The binder covered a patch of a Streptomyces cupin domain-containing protein where strands lined with mostly hydrophobic side chains meet loops and short helical stretches, with a few charged residues at the margins. Binding effects here are predictions, made by scoring interfaces that were themselves computed rather than measured.

The target sequence: MAGLVRKNFDSADETRPFRDGTGRLDLLMTNGGPVGRAVFEPGWHWTEHVGPLVGTDRCTAAHTAYMVSGRMKIVMDDGESTEYAAGDFMEVAPGHDAWVVGDEACVVLDWTGFGDYAKPRSG

The starting design, an 89-residue minibinder: SYSLAAEKLLEKTSFFLIGVPITGADFLKFIENRIKKAKNPEIKEKLIFVRDAFLSYIEKFANGEMDFLEMYKRINELYTEYEDAILSQ

The two are predicted to dock like this:
Amino acid sequence: MAGLVRKNFDSADETRPFRDGTGRLDLLMTNGGPVGRAVFEPGWHWTEHVGPLVGTDRCTAAHTAYMVSGRMKIVMDDGESTEYAAGDFMEVAPGHDAWVVGDEACVVLDWTGFGDYAKPRSG
Amino acid sequence: SYSLAAEKLLEKTSFFLIGVPITGADFLKFIENRIKKAKNPEIKEKLIFVRDAFLSYIEKFANGEMDFLEMYKRINELYTEYEDAILSQ
């Protein structure tokens, strides 16, 4: 495993356009795990575009992310909400909905929180 | 069926499998539903393989046979190789 990793999202290890055309994911595989750059087009809404695929009306994943550009509204199941904009660091607990705000694409860097559950219990 | 440790991992680990981060449990639900509805036998066979391989990697990590990074890499490779079958309709 190399001690230094240099990668670029413009030449990502994998690129996955969303099937419905509402965005794309560029994926980098790093020593610390995957890191995604997601682009969400205007009109993207989790419960409309992802919920039907996974069979739920809310996202159950936690996120640690950074808003590169655009705006996104996130609403927690308990009604807590905020709007994220360019430059914002994002910590989002399980149990939320999300959608792009305005007419600009939302670009997010997203990486899994690898803390406690990323450490295998091995001897 | 799978171990209690794997069940906990499925609920807490997020994967970039269908374009956005989702839990392993939600991916499993998605694949099971696709298997149930698949009409093409060749597609159904691939989906069953995907489900079984996915669970096997989760179990190997849960029991210490595979570290987290290796598990994640194997699951991503699995998804990439079988993406057409996974997303077909």

Each candidate was compared with the parent, meaning the best design so far. Substitutions always refer to the binder.

The first candidate changed S to T at position 14 and E to A at position 83, and it scored below the parent. S14, on the first strand, had only grazed the target's A61, A62 and T112, while E83 had no stable contact. No reliable pose emerged, leaving the cause open.

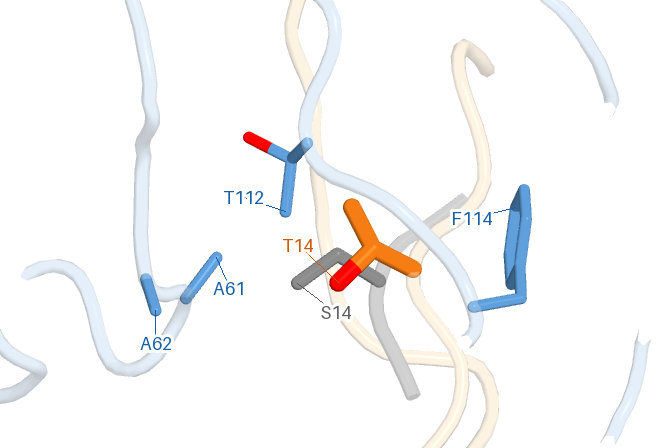
S to T at position 14 near target A61, A62, T112 and F114, with the old side chain gray, the new one orange and the target blue. These views use one predicted model apiece and draw its polar contacts as dashes; a bond that most other predictions lack is treated as absent in the text.

Next came L to Y at position 17, G to V at position 19 and S to Q at position 88. The predicted effect was negative. L17 had made a backbone hydrogen bond with the target's R16, and G19 lay in a loop brushing target F18 and L25. Larger side chains may have crowded this stretch, but the pose was too uncertain to tell.

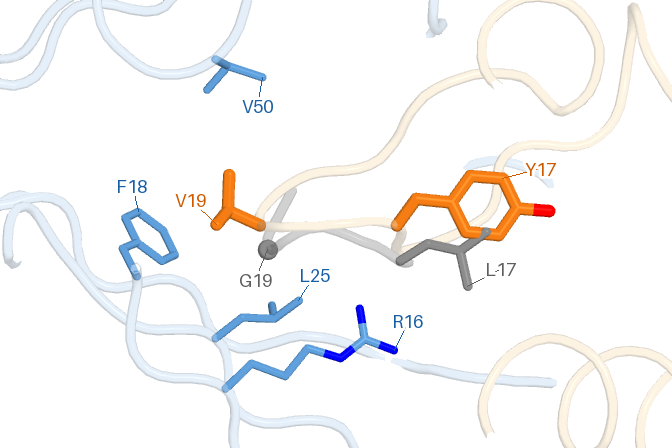
G to V at position 19 and L to Y at position 17, with target R16, F18, L25 and V50.

P to D at position 21, with F to E at position 68, ranked lower. P21 had rested against the target's H63, and F68 against its F114 and A118. The candidate could not be placed with confidence, perhaps because burying acidic groups at nonpolar contacts is costly.

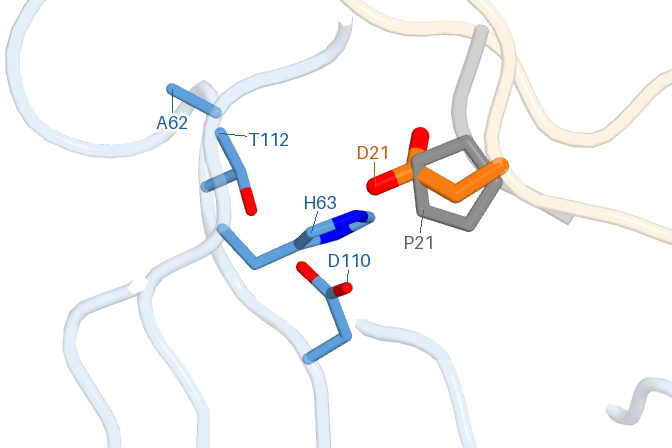
P to D at position 21, with target A62, H63, D110 and T112.

T to S at position 13 and L to R at position 17 were together predicted to be harmful. T13 had leaned on the target's Y117. Serine removed a methyl group there, and arginine brought a charge to the strand bonded to target R16. Without a dependable pose, neither could be singled out.

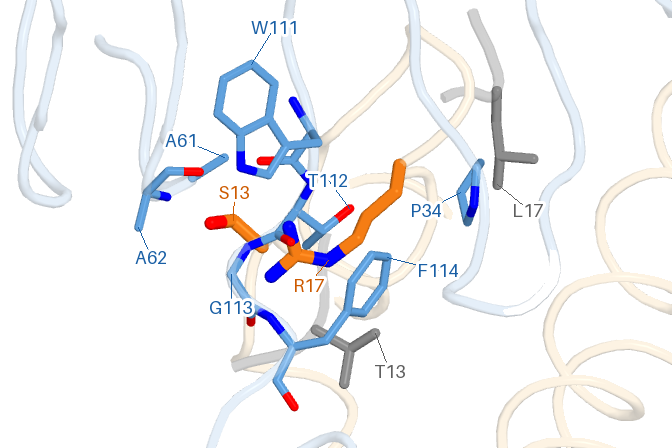
L to R at position 17 and T to S at position 13, laid onto the parent's pose near target P34, W111, T112 and F114.

Y to H at position 2 scored about level with the parent and was not kept. Neither side chain held a steady contact with the target.

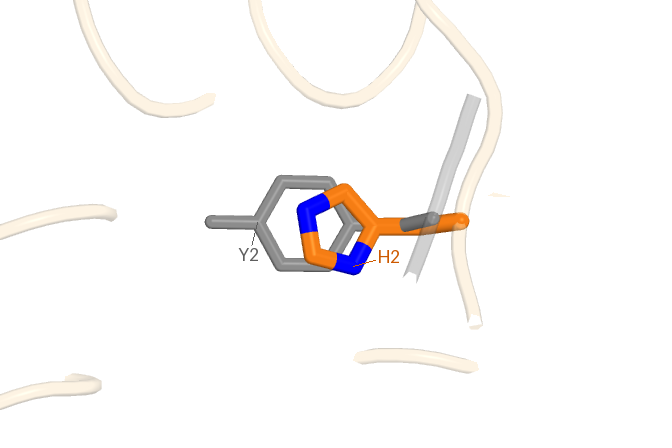
Y to H at position 2, with no target residue close enough to draw.

T to P at position 23, paired with F to I at position 30, ranked higher. P23 kept the contact with target A61 and added T60. I30, on the second helix, touched both L53 and V54 of the target, where phenylalanine had met only L53. A branched aliphatic side chain may fit that hydrophobic pair better, though the proline could share the credit. This became the parent.

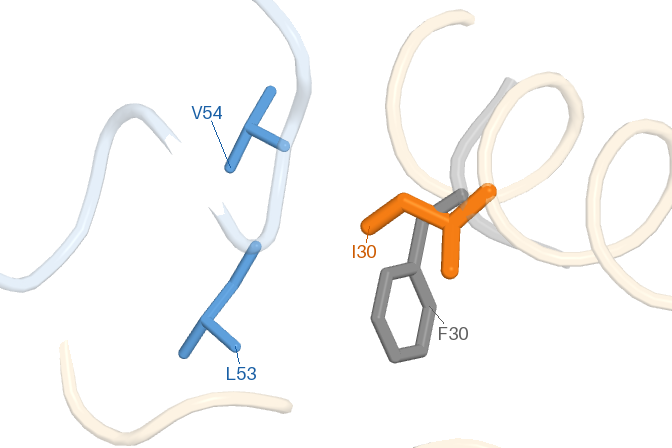
F to I at position 30, with target L53 and V54.

The predicted effect of T to D at position 80 was neutral. On the fourth helix, the threonine had hydrogen-bonded to the target's E14. Aspartate formed a salt bridge with target R16 but also put a negative charge beside E14, so attraction and repulsion may have cancelled. The parent stayed.

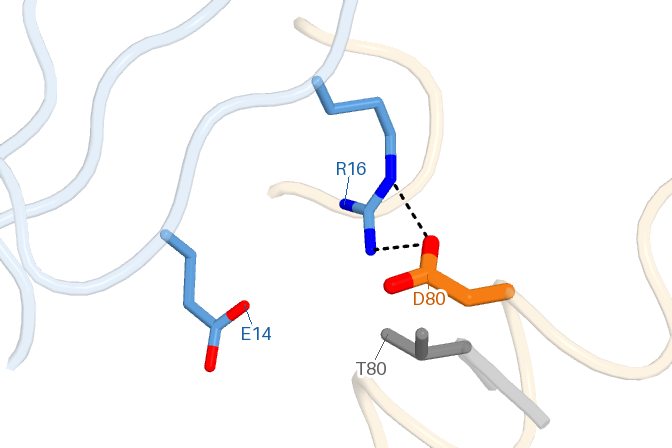
T to D at position 80, with target E14 and R16.

The following candidate combined S to Y at position 14, R to K at position 34 and F to I at position 68, and it was superior by the score. Y14 lay against the target's T112 and G113, replacing a backbone hydrogen bond with Y117. K34 bonded to the backbone of target L53, where arginine had found no steady partner. I68 kept only Y117 from the phenylalanine's broader footprint.

The pose also shifted, bringing binder L17 onto target V54 and binder I18 onto F18 and V50, while binder V20 left F40 and V50. The gain could not be assigned to one substitution, and all were carried forward.

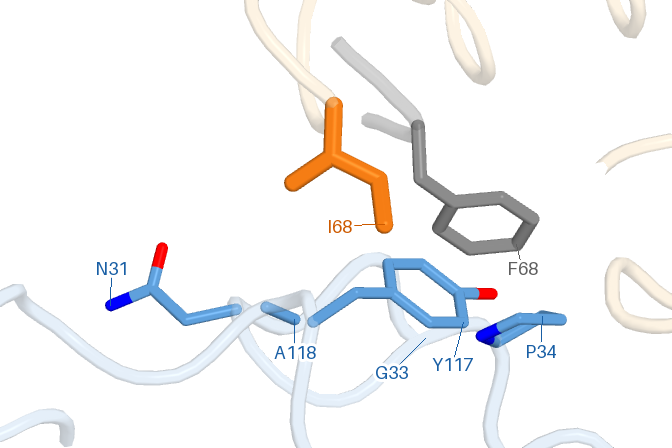
F to I at position 68, with target N31, G33, P34, Y117 and A118.

F to M at position 16 scored far below this new parent. The phenylalanine had covered the target's L25, L27, P34, G36 and D110. Methionine kept the backbone bond with R16 and reached V35, but lost L25 and G36, and the binder's neighboring L17 and I18 lost contacts too. A flexible chain probably could not brace the strand as a broad, rigid ring did.

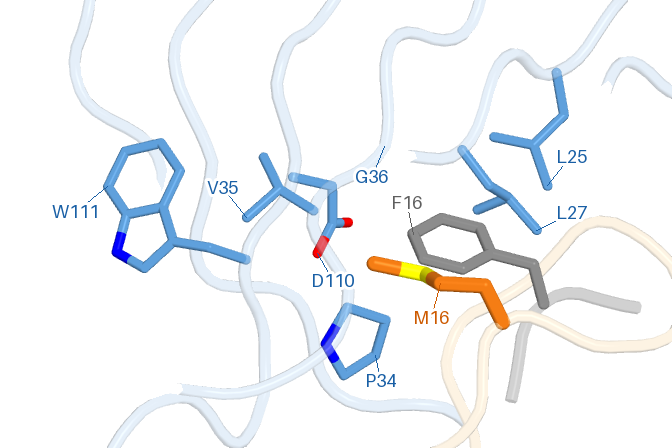
F to M at position 16, with target L25, L27, P34, V35, G36 and D110.

A candidate with I to L at position 30 and I to F at position 68 ranked far lower. Both residues actually touched more of the target, L30 adding L53 and F68 adding G33 and P34. Yet binder F16, L17 and I18 lost their contacts with G36, V54 and F18, respectively. Local gains may have come at the expense of the first strand's fit.

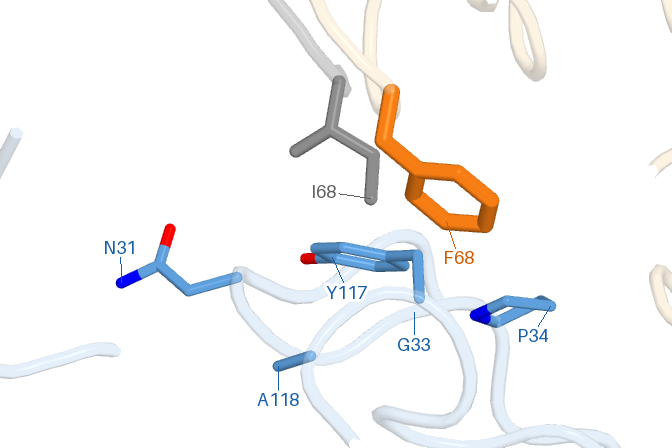
I to F at position 68, with target N31, G33, P34, Y117 and A118.

Y to Q at position 72 and Q to N at position 89 were predicted to be harmless, with no gain over the parent, which stayed. Q72 still lay on the target's M29, G33 and P34, added F114, and traded a hydrogen bond with Y117 for one to the T30 backbone. The shorter N89 lost the bond to target P52 and barely reached L53. Gains and losses may have balanced.

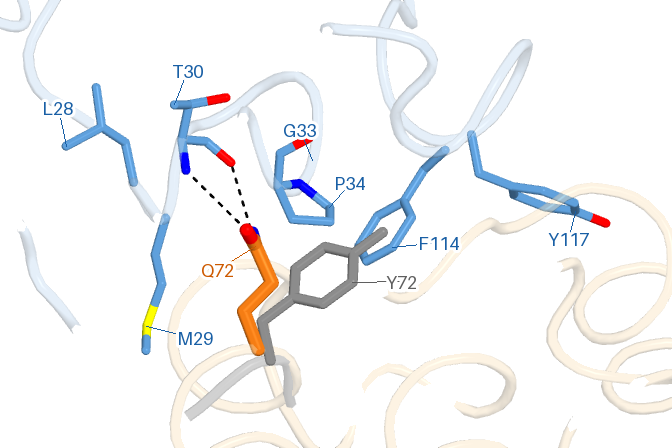
Y to Q at position 72, with target M29, T30, G33, P34, F114 and Y117.

Y to F at position 79, L to I at position 87 and Q to E at position 89 proved far inferior by the score. F79 drew away from the target's R16, while I87 kept R19 and added L53. E89 lost both P52 and L53, plausibly because glutamate cannot donate a hydrogen bond to a backbone carbonyl. That bond had also vanished with N89 at no net cost, however, so the weakened packing of binder L17 and I18, among other changes, may have contributed.

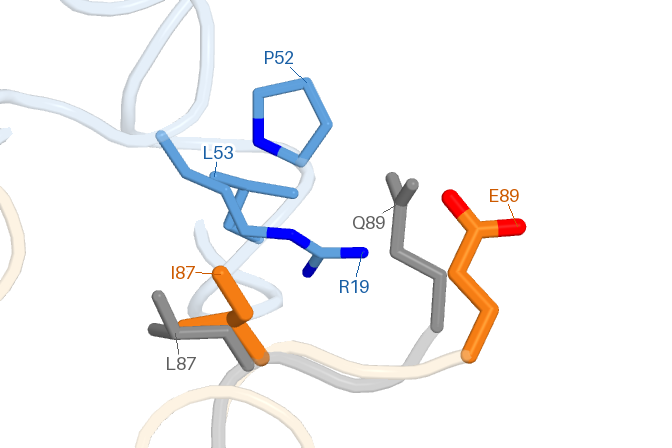
L to I at position 87 and Q to E at position 89, with target R19, P52 and L53.

For Y to F at position 14, L to Y at position 17 and Q to M at position 89, the predicted effect was strongly negative. These residues had contacted the target's T112, V54 and P52, respectively, and no trustworthy pose remained. Every candidate replacing L17 had ended this way, suggesting a tight fit there, although that position was never changed alone.

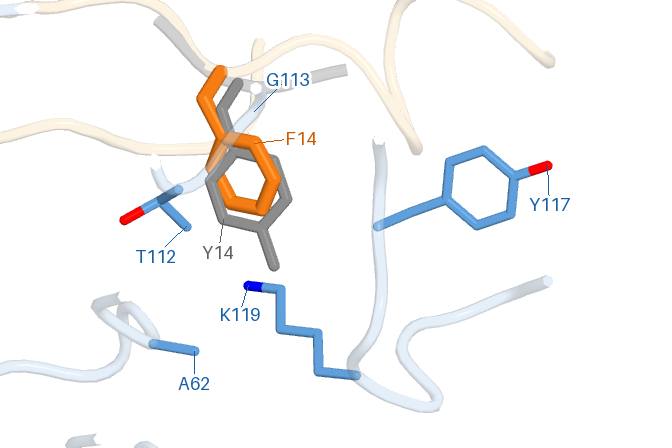
Y to F at position 14, with target A62, T112, G113, Y117 and K119.

Y to Q at position 14, N to D at position 40 and I to F at position 68 scored well below the parent, a large drop. Q14 bonded to the target's A62 backbone but left G113, and position 40 stayed out of contact. F68 added target P34 and A118 while binder F16, L17 and I18 again lost packing, hinting that the larger ring disfavored the parent's pose.

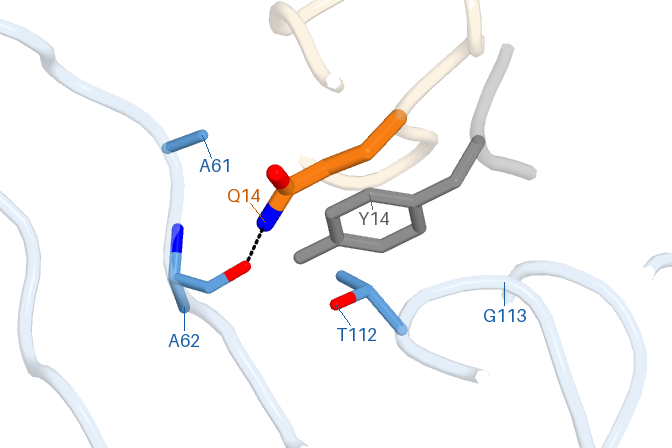
Y to Q at position 14, with target A61, A62, T112 and G113.

K to A at position 34 was predicted to be harmful. Alanine could not make the lysine's hydrogen bond to the backbone of target L53. The pose shifted, and binder Y14, F16 and L17 slipped off G113, G36 and V54, respectively. The lysine therefore seemed to help hold the binder in position.

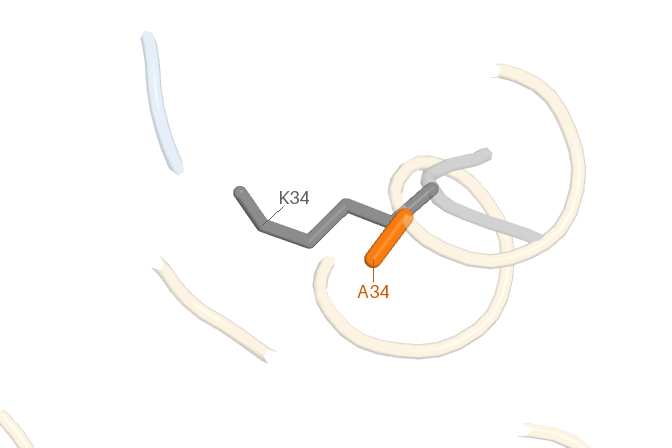
K to A at position 34, with the parent laid onto the new pose and no target residue close enough to draw.

V to F at position 20 scored above the parent. On the second strand, valine had only skimmed the target's W46, C59 and H63. Phenylalanine settled against these and against V50 and A61, apparently filling a largely hydrophobic hollow that valine was too small to occupy. The substitution was kept.

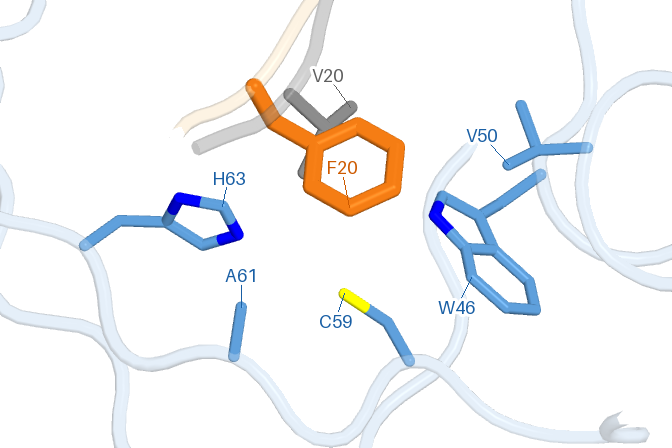
V to F at position 20, with target W46, V50, C59, A61 and H63.

That candidate was the best overall. It ranked far higher than the start, had a confidently predicted interface, and carried the new residues Y14, F20, P23, I30, K34 and I68.

The final sequence: SYSLAAEKLLEKTYFFLIGFPIPGADFLKIIENKIKKAKNPEIKEKLIFVRDAFLSYIEKFANGEMDILEMYKRINELYTEYEDAILSQ

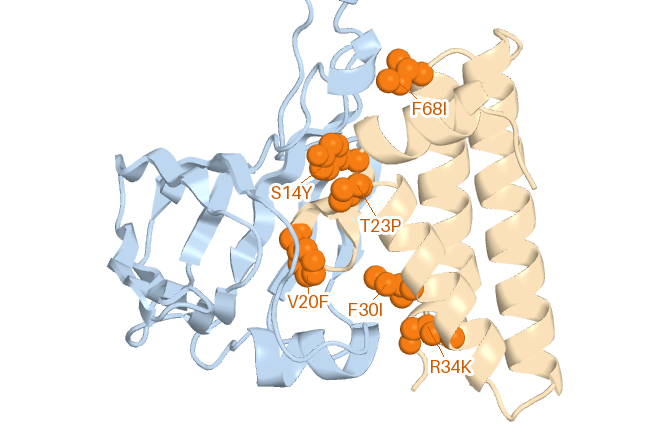
The final complex, with the target pale blue, the binder pale orange and side chains that differ from the start as orange spheres.

For this target, the predictions favor aromatic rings at binder position 16, over the target's L25, L27 and P34, and at position 20, beside its W46 and H63. They also favor lysine at 34, bonding to the target's L53 backbone. Each of these was tested alone. Evidence from combined substitutions supports tyrosine at 14 against T112 and G113, leucine at 17 and isoleucine at 30 against V54, and isoleucine at 68 against Y117. In the final model, the binder's N76 and D84 added polar links to the target's R16 and R19.

The predictions argue against charges at nonpolar contacts, bulkier residues at 17, and extra packing elsewhere that loosens binder residues 16 to 18. A salt bridge placed beside a like charge brought no predicted benefit.